Designing a minibinder against a bacterial response regulator

The target is a bacterial response regulator, or possibly one domain of it, with this sequence: MKKLVLVVEDYEDTRTFLKFMIEKFGYSVIEASGPYEAIDKAAEFLPDLILMDIGMPLLDGLSVTQLIKDKNTLRPTPVIAVTAFSDIKAEALKAGCSDVLYKPVNPDRLKEVLDQYLGVATAEN

The site is a largely hydrophobic patch of helices and loops, bordered by charged residues. A 74-residue minibinder lays two helices across it, starting from this sequence: DEEREEEIAELIEMMFIIFRYIERLEREIREYEKAIESGGEDGKEAKYELKKLKDRYDFAVSVLFFLFKELIER

Predicted structure:
């Protein structure tokens, strides 16, 4: 069964392209367009990884990450923050994010990070 | 085979969708830049909005290249 990625992105077009690309990487995708949907779907579907667009200068994504990480069943789930600014990394890690991807997102880098945290990155290619 | 042909069709359709989206973003970026120049507004909020549009544009272009590479490999 494929690993499941929850993609949290409020902009429909970006979310659609992320889903398509991540599916081509070999993963299953569920989408959330906002903070309540993200929390609900994370708790309901228990994804193997959460890709969280934290936006600028909004901290809703980091607040949602903190709420998700307060749940025992989701605490070990890696959350990858997607951000335009490097000066947010410390805050993302404090909120419980496992890593940060910088915008503009590079598909090769995205695949590398997903494979790393989903346990596939060590395969020789 | 039939599965490969279906995957190729999916890639082409998504590339088409992304291309139209890129064209839309180019227009939005130009309009926003023009509004900033003529308005003389405090750039902080306008700068964030324009940066969001440019980040979306750059991401869409990178996805288009990714899909093109996928298409060539098929």

All structures and binding effects described here come from computation rather than measurement. Initially, the binder's first helix lies along target Phe17 and Phe20, while its second covers target Met21 and the stretch from Lys103 to Asp108. Each step mutates the best design so far, called the current lead.

The first step is p.Arg56Val/p.Phe59Tyr/p.Phe66Val. Binder Arg56 rests on target Tyr11, Phe59 sits among target Thr14, Phe17, Leu18, Met21 and Val105, and Phe66 meets target Met21, Lys24, Phe25 and Pro107. The variant scores far below the starting design and cannot be placed reliably on the target. Burying a hydroxyl at position 59 or losing the ring at 66 could be responsible, but the effects cannot be separated.

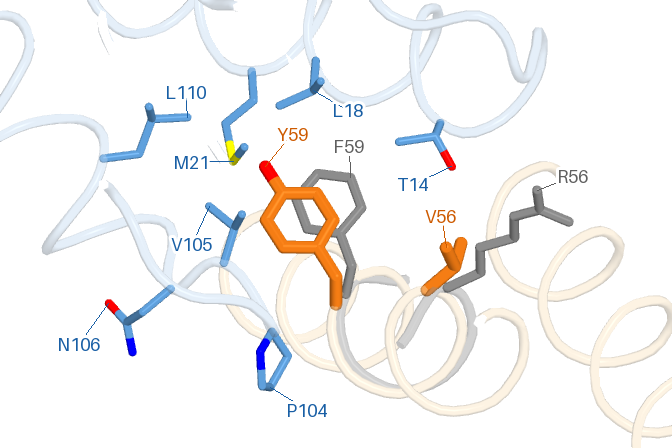
Mutations p.Phe59Tyr/p.Arg56Val are overlaid on the earlier pose near target Thr14, Leu18 and Val105, with old side chains gray, new ones orange and target residues blue. Only one of the repeated predictions is pictured each time, with dashes for its possible hydrogen bonds; the description keeps to bonds found in a majority of the models.

Next, p.Phe66Trp alone changes the second-helix ring that lies against target Met21, Lys24, Phe25 and Pro107. This design is expected to be a stronger binder and becomes the current lead. Tryptophan keeps those partners and also reaches target Phe20, so its larger ring probably covers the hydrophobic surface better. Binder Arg74 also no longer sits near the like charge of target Lys24.

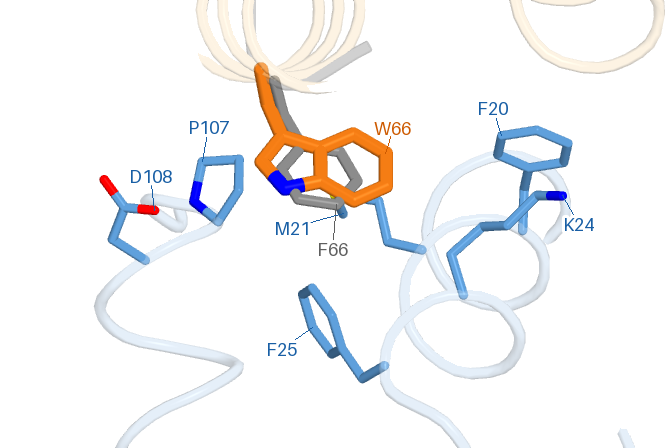
Mutation p.Phe66Trp is shown among target Phe20, Met21, Lys24, Phe25 and Pro107.

With p.Arg56His, a small ring replaces the arginine resting on target Tyr11. The variant scores level with the current lead and is not kept. Histidine retains that contact, and both it and binder Tyr21 form hydrogen bonds to target Thr14. Such bonds may only repay the cost of displacing water.

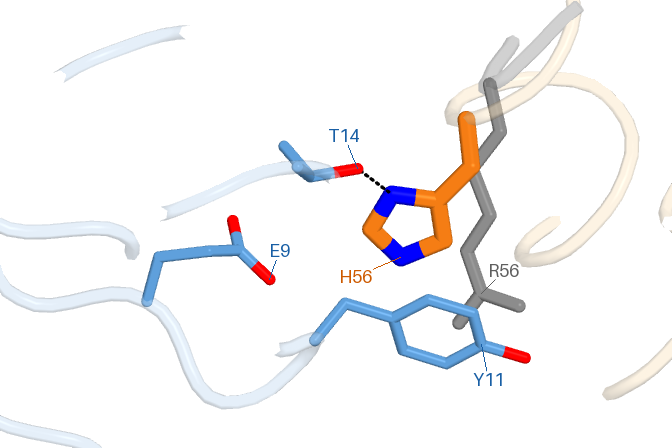
Mutation p.Arg56His appears beside target Glu9, Tyr11 and Thr14.

The mutation p.Phe59His alters the ring seated among target Thr14, Phe17, Leu18, Met21 and Val105. A much weaker binder is expected, and no dependable binding arrangement emerges. This step isolates position 59 and suggests that its hydrophobic pocket poorly accommodates a smaller, polar ring.

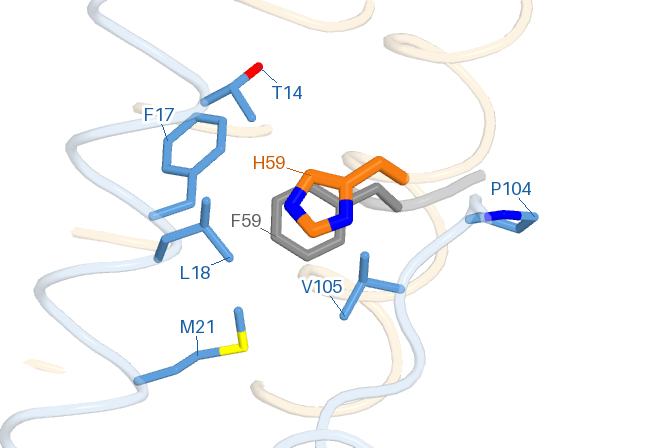
Target Thr14, Phe17, Leu18, Met21 and Val105 surround p.Phe59His.

The next step is p.Glu10Ser/p.Asp58Glu/p.Phe59Trp/p.Ser62Asn. Binder Glu10 touches target Phe20 and forms a salt bridge with target Lys24, while Asp58 and Ser62 flank the pocket-filling Phe59, against target Pro104 and Pro107 respectively. The combination scores far below the current lead, and its placement is uncertain. Tryptophan may be too large for this pocket, although the other mutations could contribute.

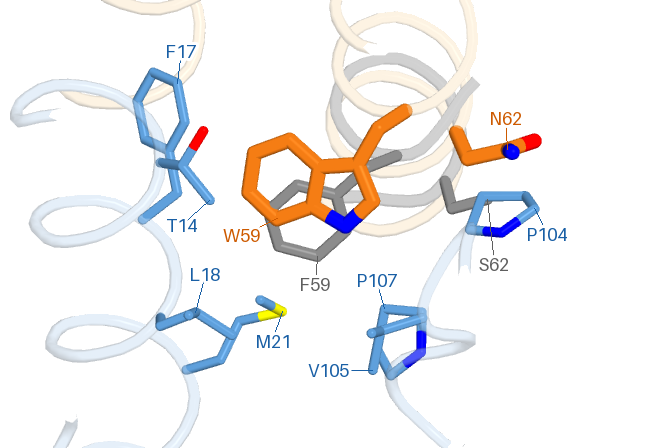
Mutations p.Phe59Trp/p.Ser62Asn are drawn with target Phe17, Met21, Val105 and Pro107.

In p.Tyr21Arg/p.Asp58Val/p.Phe59Leu/p.Lys69Tyr, both helices change. Binder Tyr21 lies against target Tyr11, Asp13 and Phe17, Asp58 meets target Pro104, Phe59 fills its pocket, and Lys69 pairs with target Asp108. The result is expected to be a weaker binder. Leu59 stays in the pocket but misses target Leu18 and Met21, Arg21 loses target Tyr11, and Tyr69 finds no lasting partner. Val58 keeps its proline contact. An underfilled pocket and the lost charge pair plausibly outweigh a new salt bridge from binder Arg56 to target Asp13.

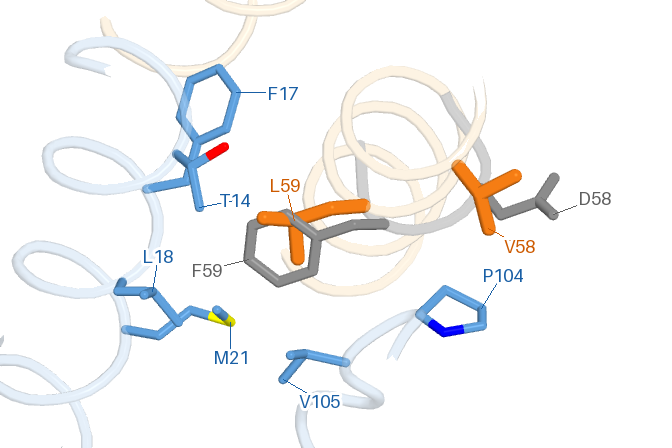
Mutations p.Phe59Leu/p.Asp58Val appear with target Phe17, Leu18, Met21 and Pro104.

Then comes p.Met14Ile/p.Trp66Tyr/p.Lys69Asn. Binder Met14 spans target Phe17 and Phe20, Trp66 covers the patch around target Met21, and Lys69 pairs with target Asp108. This variant scores far below the current lead. Ile14 loses target Phe17, Tyr66 loses target Phe20 and Lys24, and the salt bridges to target Asp108 and Lys24 disappear. Binder Phe59 also loses target Met21. Thinner packing and lost charge pairs probably act together.

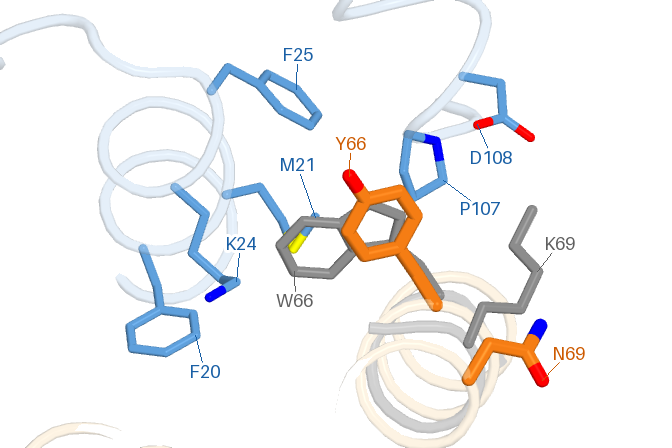
Mutations p.Trp66Tyr/p.Lys69Asn are shown near target Phe20, Lys24, Phe25 and Asp108.

The mutation p.Asp58Asn removes the charge from the side chain touching target Pro104. Predicted binding is essentially unchanged, so the current lead stands. Asparagine makes the same contact, suggesting that the charge matters little here.

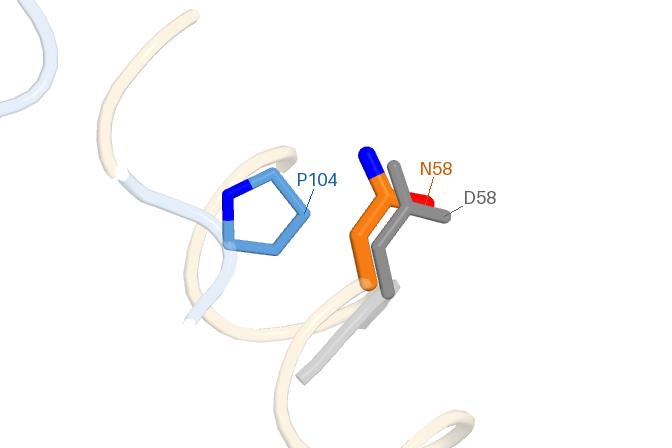
Mutation p.Asp58Asn sits beside target Pro104.

The following step is p.Met14Phe/p.Ile17Lys/p.Ile18Val/p.Ser62Gly. Binder Met14 touches target Phe17 and Phe20, Ile18 rests on target Phe17 while Ile17 grazes it, and Ser62 meets target Pro107. The variant scores about the same as the current lead and is set aside. Phe14 adds target Thr16, Lys17 and Val18 both contact target Phe17, and Gly62 nearly loses the proline. Small gains and losses may cancel.

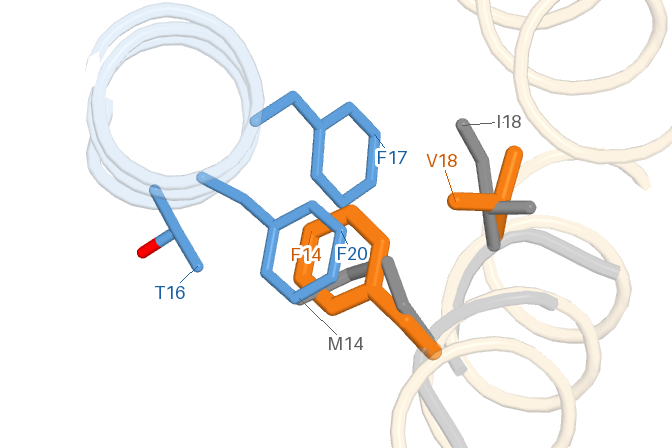
Mutations p.Met14Phe/p.Ile18Val face target Thr16, Phe17 and Phe20.

With p.Tyr21Ala/p.Ala60Gln/p.Lys69Arg, the binder replaces a tyrosine touching target Tyr11, Asp13 and Phe17, an alanine with no consistent contact, and the lysine paired with target Asp108. A stronger binder is expected, and all three mutations join Trp66 in the current lead. Ala21 retains only target Phe17, Gln60 now reaches that same ring, and Arg69 preserves the salt bridge. Better packing around the ring or a better charge pair could explain the gain, but no single mutation can be credited.

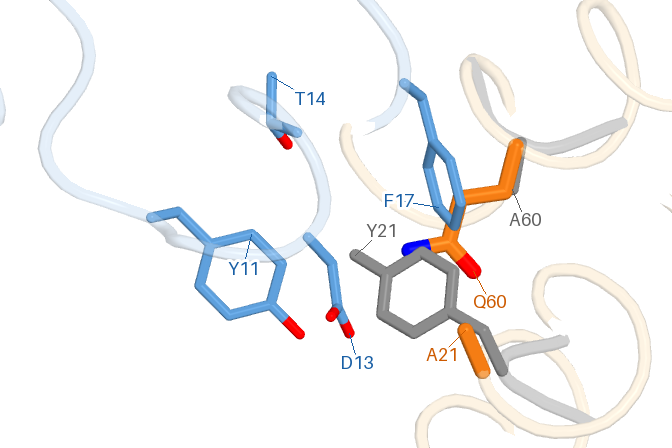
Mutations p.Tyr21Ala/p.Ala60Gln are drawn with target Tyr11, Asp13, Thr14 and Phe17.

On its own, p.Ile18Val shortens a first-helix side chain resting on target Phe17. It scores on a par with the current lead and is not adopted. Valine still meets the ring, and binder Val63 now does too, perhaps compensating for the missing methyl group.

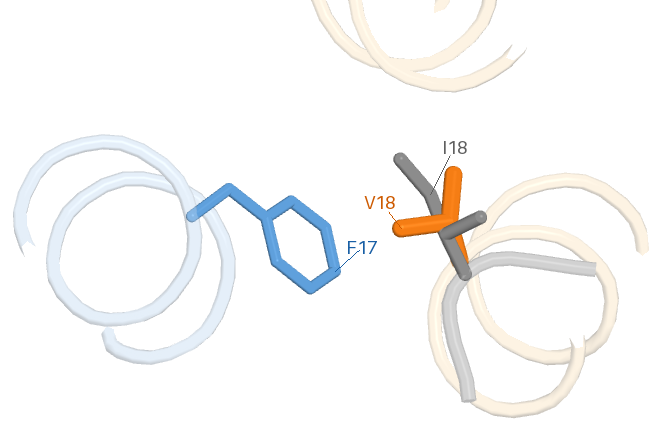
Mutation p.Ile18Val lies next to target Phe17.

Next is p.Leu11Met/p.Asp55Glu/p.Arg56Met/p.Phe59Arg. Binder Leu11 touches target Phe20, Asp55 skims target Ala84, Lys103 and Pro104, Arg56 rests on target Tyr11, and Phe59 occupies its pocket. The design is expected to be a far weaker binder, and its position on the target is unresolved. Placing a charge in the hydrophobic pocket is a likely cause, though this step does not isolate it.

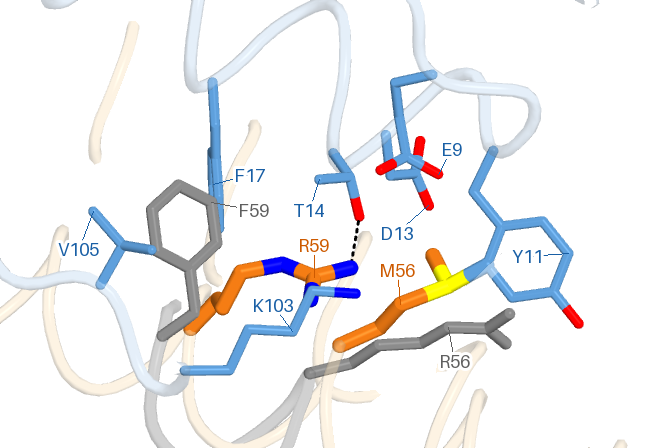
Mutations p.Phe59Arg/p.Arg56Met appear near target Tyr11, Thr14, Phe17 and Val105.

The mutation p.Leu11Tyr replaces the binder leucine lying against target Phe20. Predicted binding hardly moves, and leucine stays. Tyrosine keeps that contact and extends to target Lys24, but the added contact brings no evident benefit.

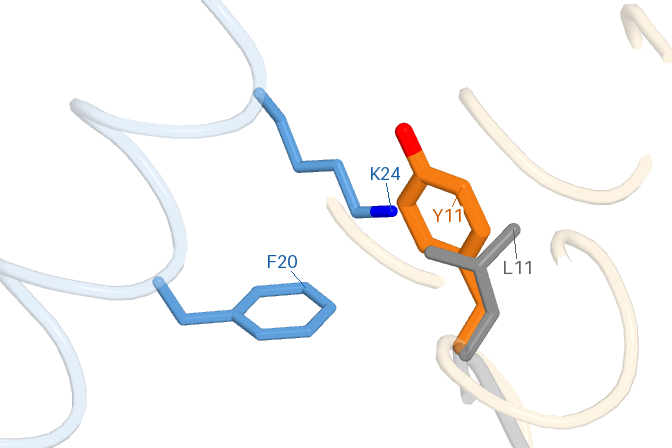
Mutation p.Leu11Tyr is shown with target Phe20 and Lys24.

Another step combines p.Ile17Lys/p.Ile18Val/p.Leu25Gln/p.Asp58Ser. Both binder isoleucines now rest on target Phe17, Leu25 brushes target Tyr11, and Asp58 meets target Pro104. The variant scores above the current lead and replaces it. Lys17 only grazes target Phe17, binder Val63 gains contact with that ring, and the other mutated positions keep their partners. These contacts do not explain the improvement, since p.Ile18Val alone brings in Val63 without a predicted gain.

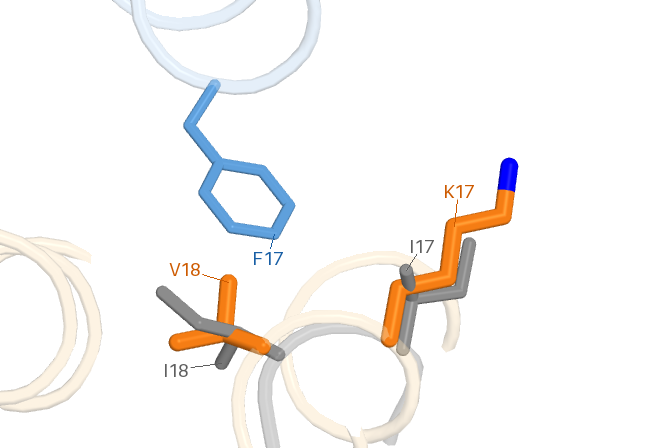
Mutations p.Ile18Val/p.Ile17Lys are drawn beside target Phe17.

In this new background, p.Leu11Tyr again replaces the leucine touching target Phe20. It scores about level with the current lead and is not retained. The ring once more adds target Lys24, suggesting that either side chain serves here.

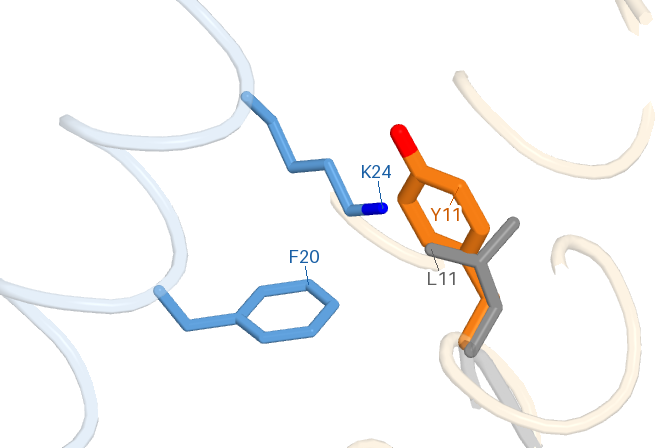
Target Phe20 and Lys24 appear alongside p.Leu11Tyr.

The mutation p.Ile12Glu puts a charge at a first-helix position with no persistent target contact. Expected binding stays much the same, and the current lead is kept. Glutamate likewise finds no partner on the target, which probably explains the indifference.

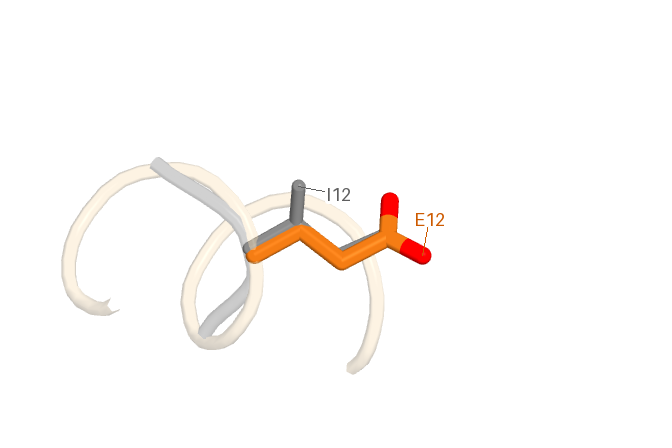
Mutation p.Ile12Glu is shown with no target residue near enough to draw.

The best design carries p.Ile17Lys/p.Ile18Val/p.Tyr21Ala/p.Leu25Gln/p.Asp58Ser/p.Ala60Gln/p.Phe66Trp/p.Lys69Arg. Its interface is modelled with confidence, and it is expected to be a far stronger binder than the starting design. Its sequence is: DEEREEEIAELIEMMFKVFRAIERQEREIREYEKAIESGGEDGKEAKYELKKLKDRYSFQVSVLFWLFRELIER

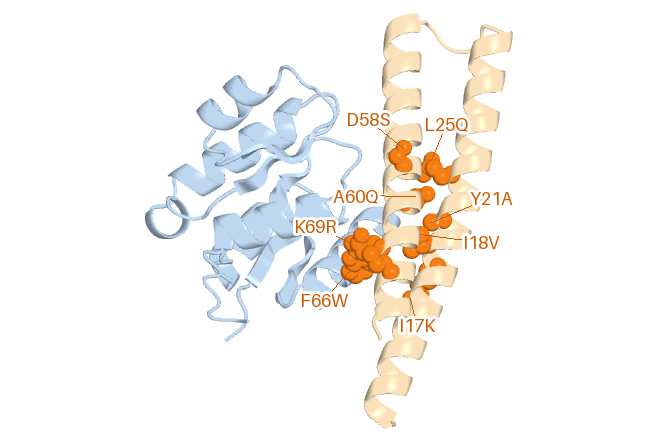
The final complex shows the target in pale blue and the binder in pale orange, with side chains that differ from the start as orange spheres.

Against this target, the predictions favor two aromatic anchors on the binder's second helix. Phenylalanine at 59 fills the pocket lined by target Phe17, Leu18, Met21 and Val105. Every variant replacing it scores lower, although only histidine is tested alone. Tryptophan at 66 spans target Phe20, Met21, Lys24, Phe25 and Pro107, and is the only single mutation predicted to improve binding.

Around these anchors, the favored design surrounds target Phe17 and Phe20 with binder Leu11, Met14, Val18, Ala21, Gln60, Val63 and Leu67, a mostly nonpolar set. Binder Ser62 hydrogen bonds to the backbone of target Val105, and binder Tyr48 rests on target Met56 and Phe85. At the rim, binder Glu10, Arg24 and Arg69 complement target Lys24, Asp13 and Asp108 respectively. Binder positions 11, 12, 18, 56 and 58 tolerate the single substitutions tried. The predictions disfavor polar, bulkier or smaller replacements at 59, and combinations that shrink the ring at 66 or remove the positive charge at 69.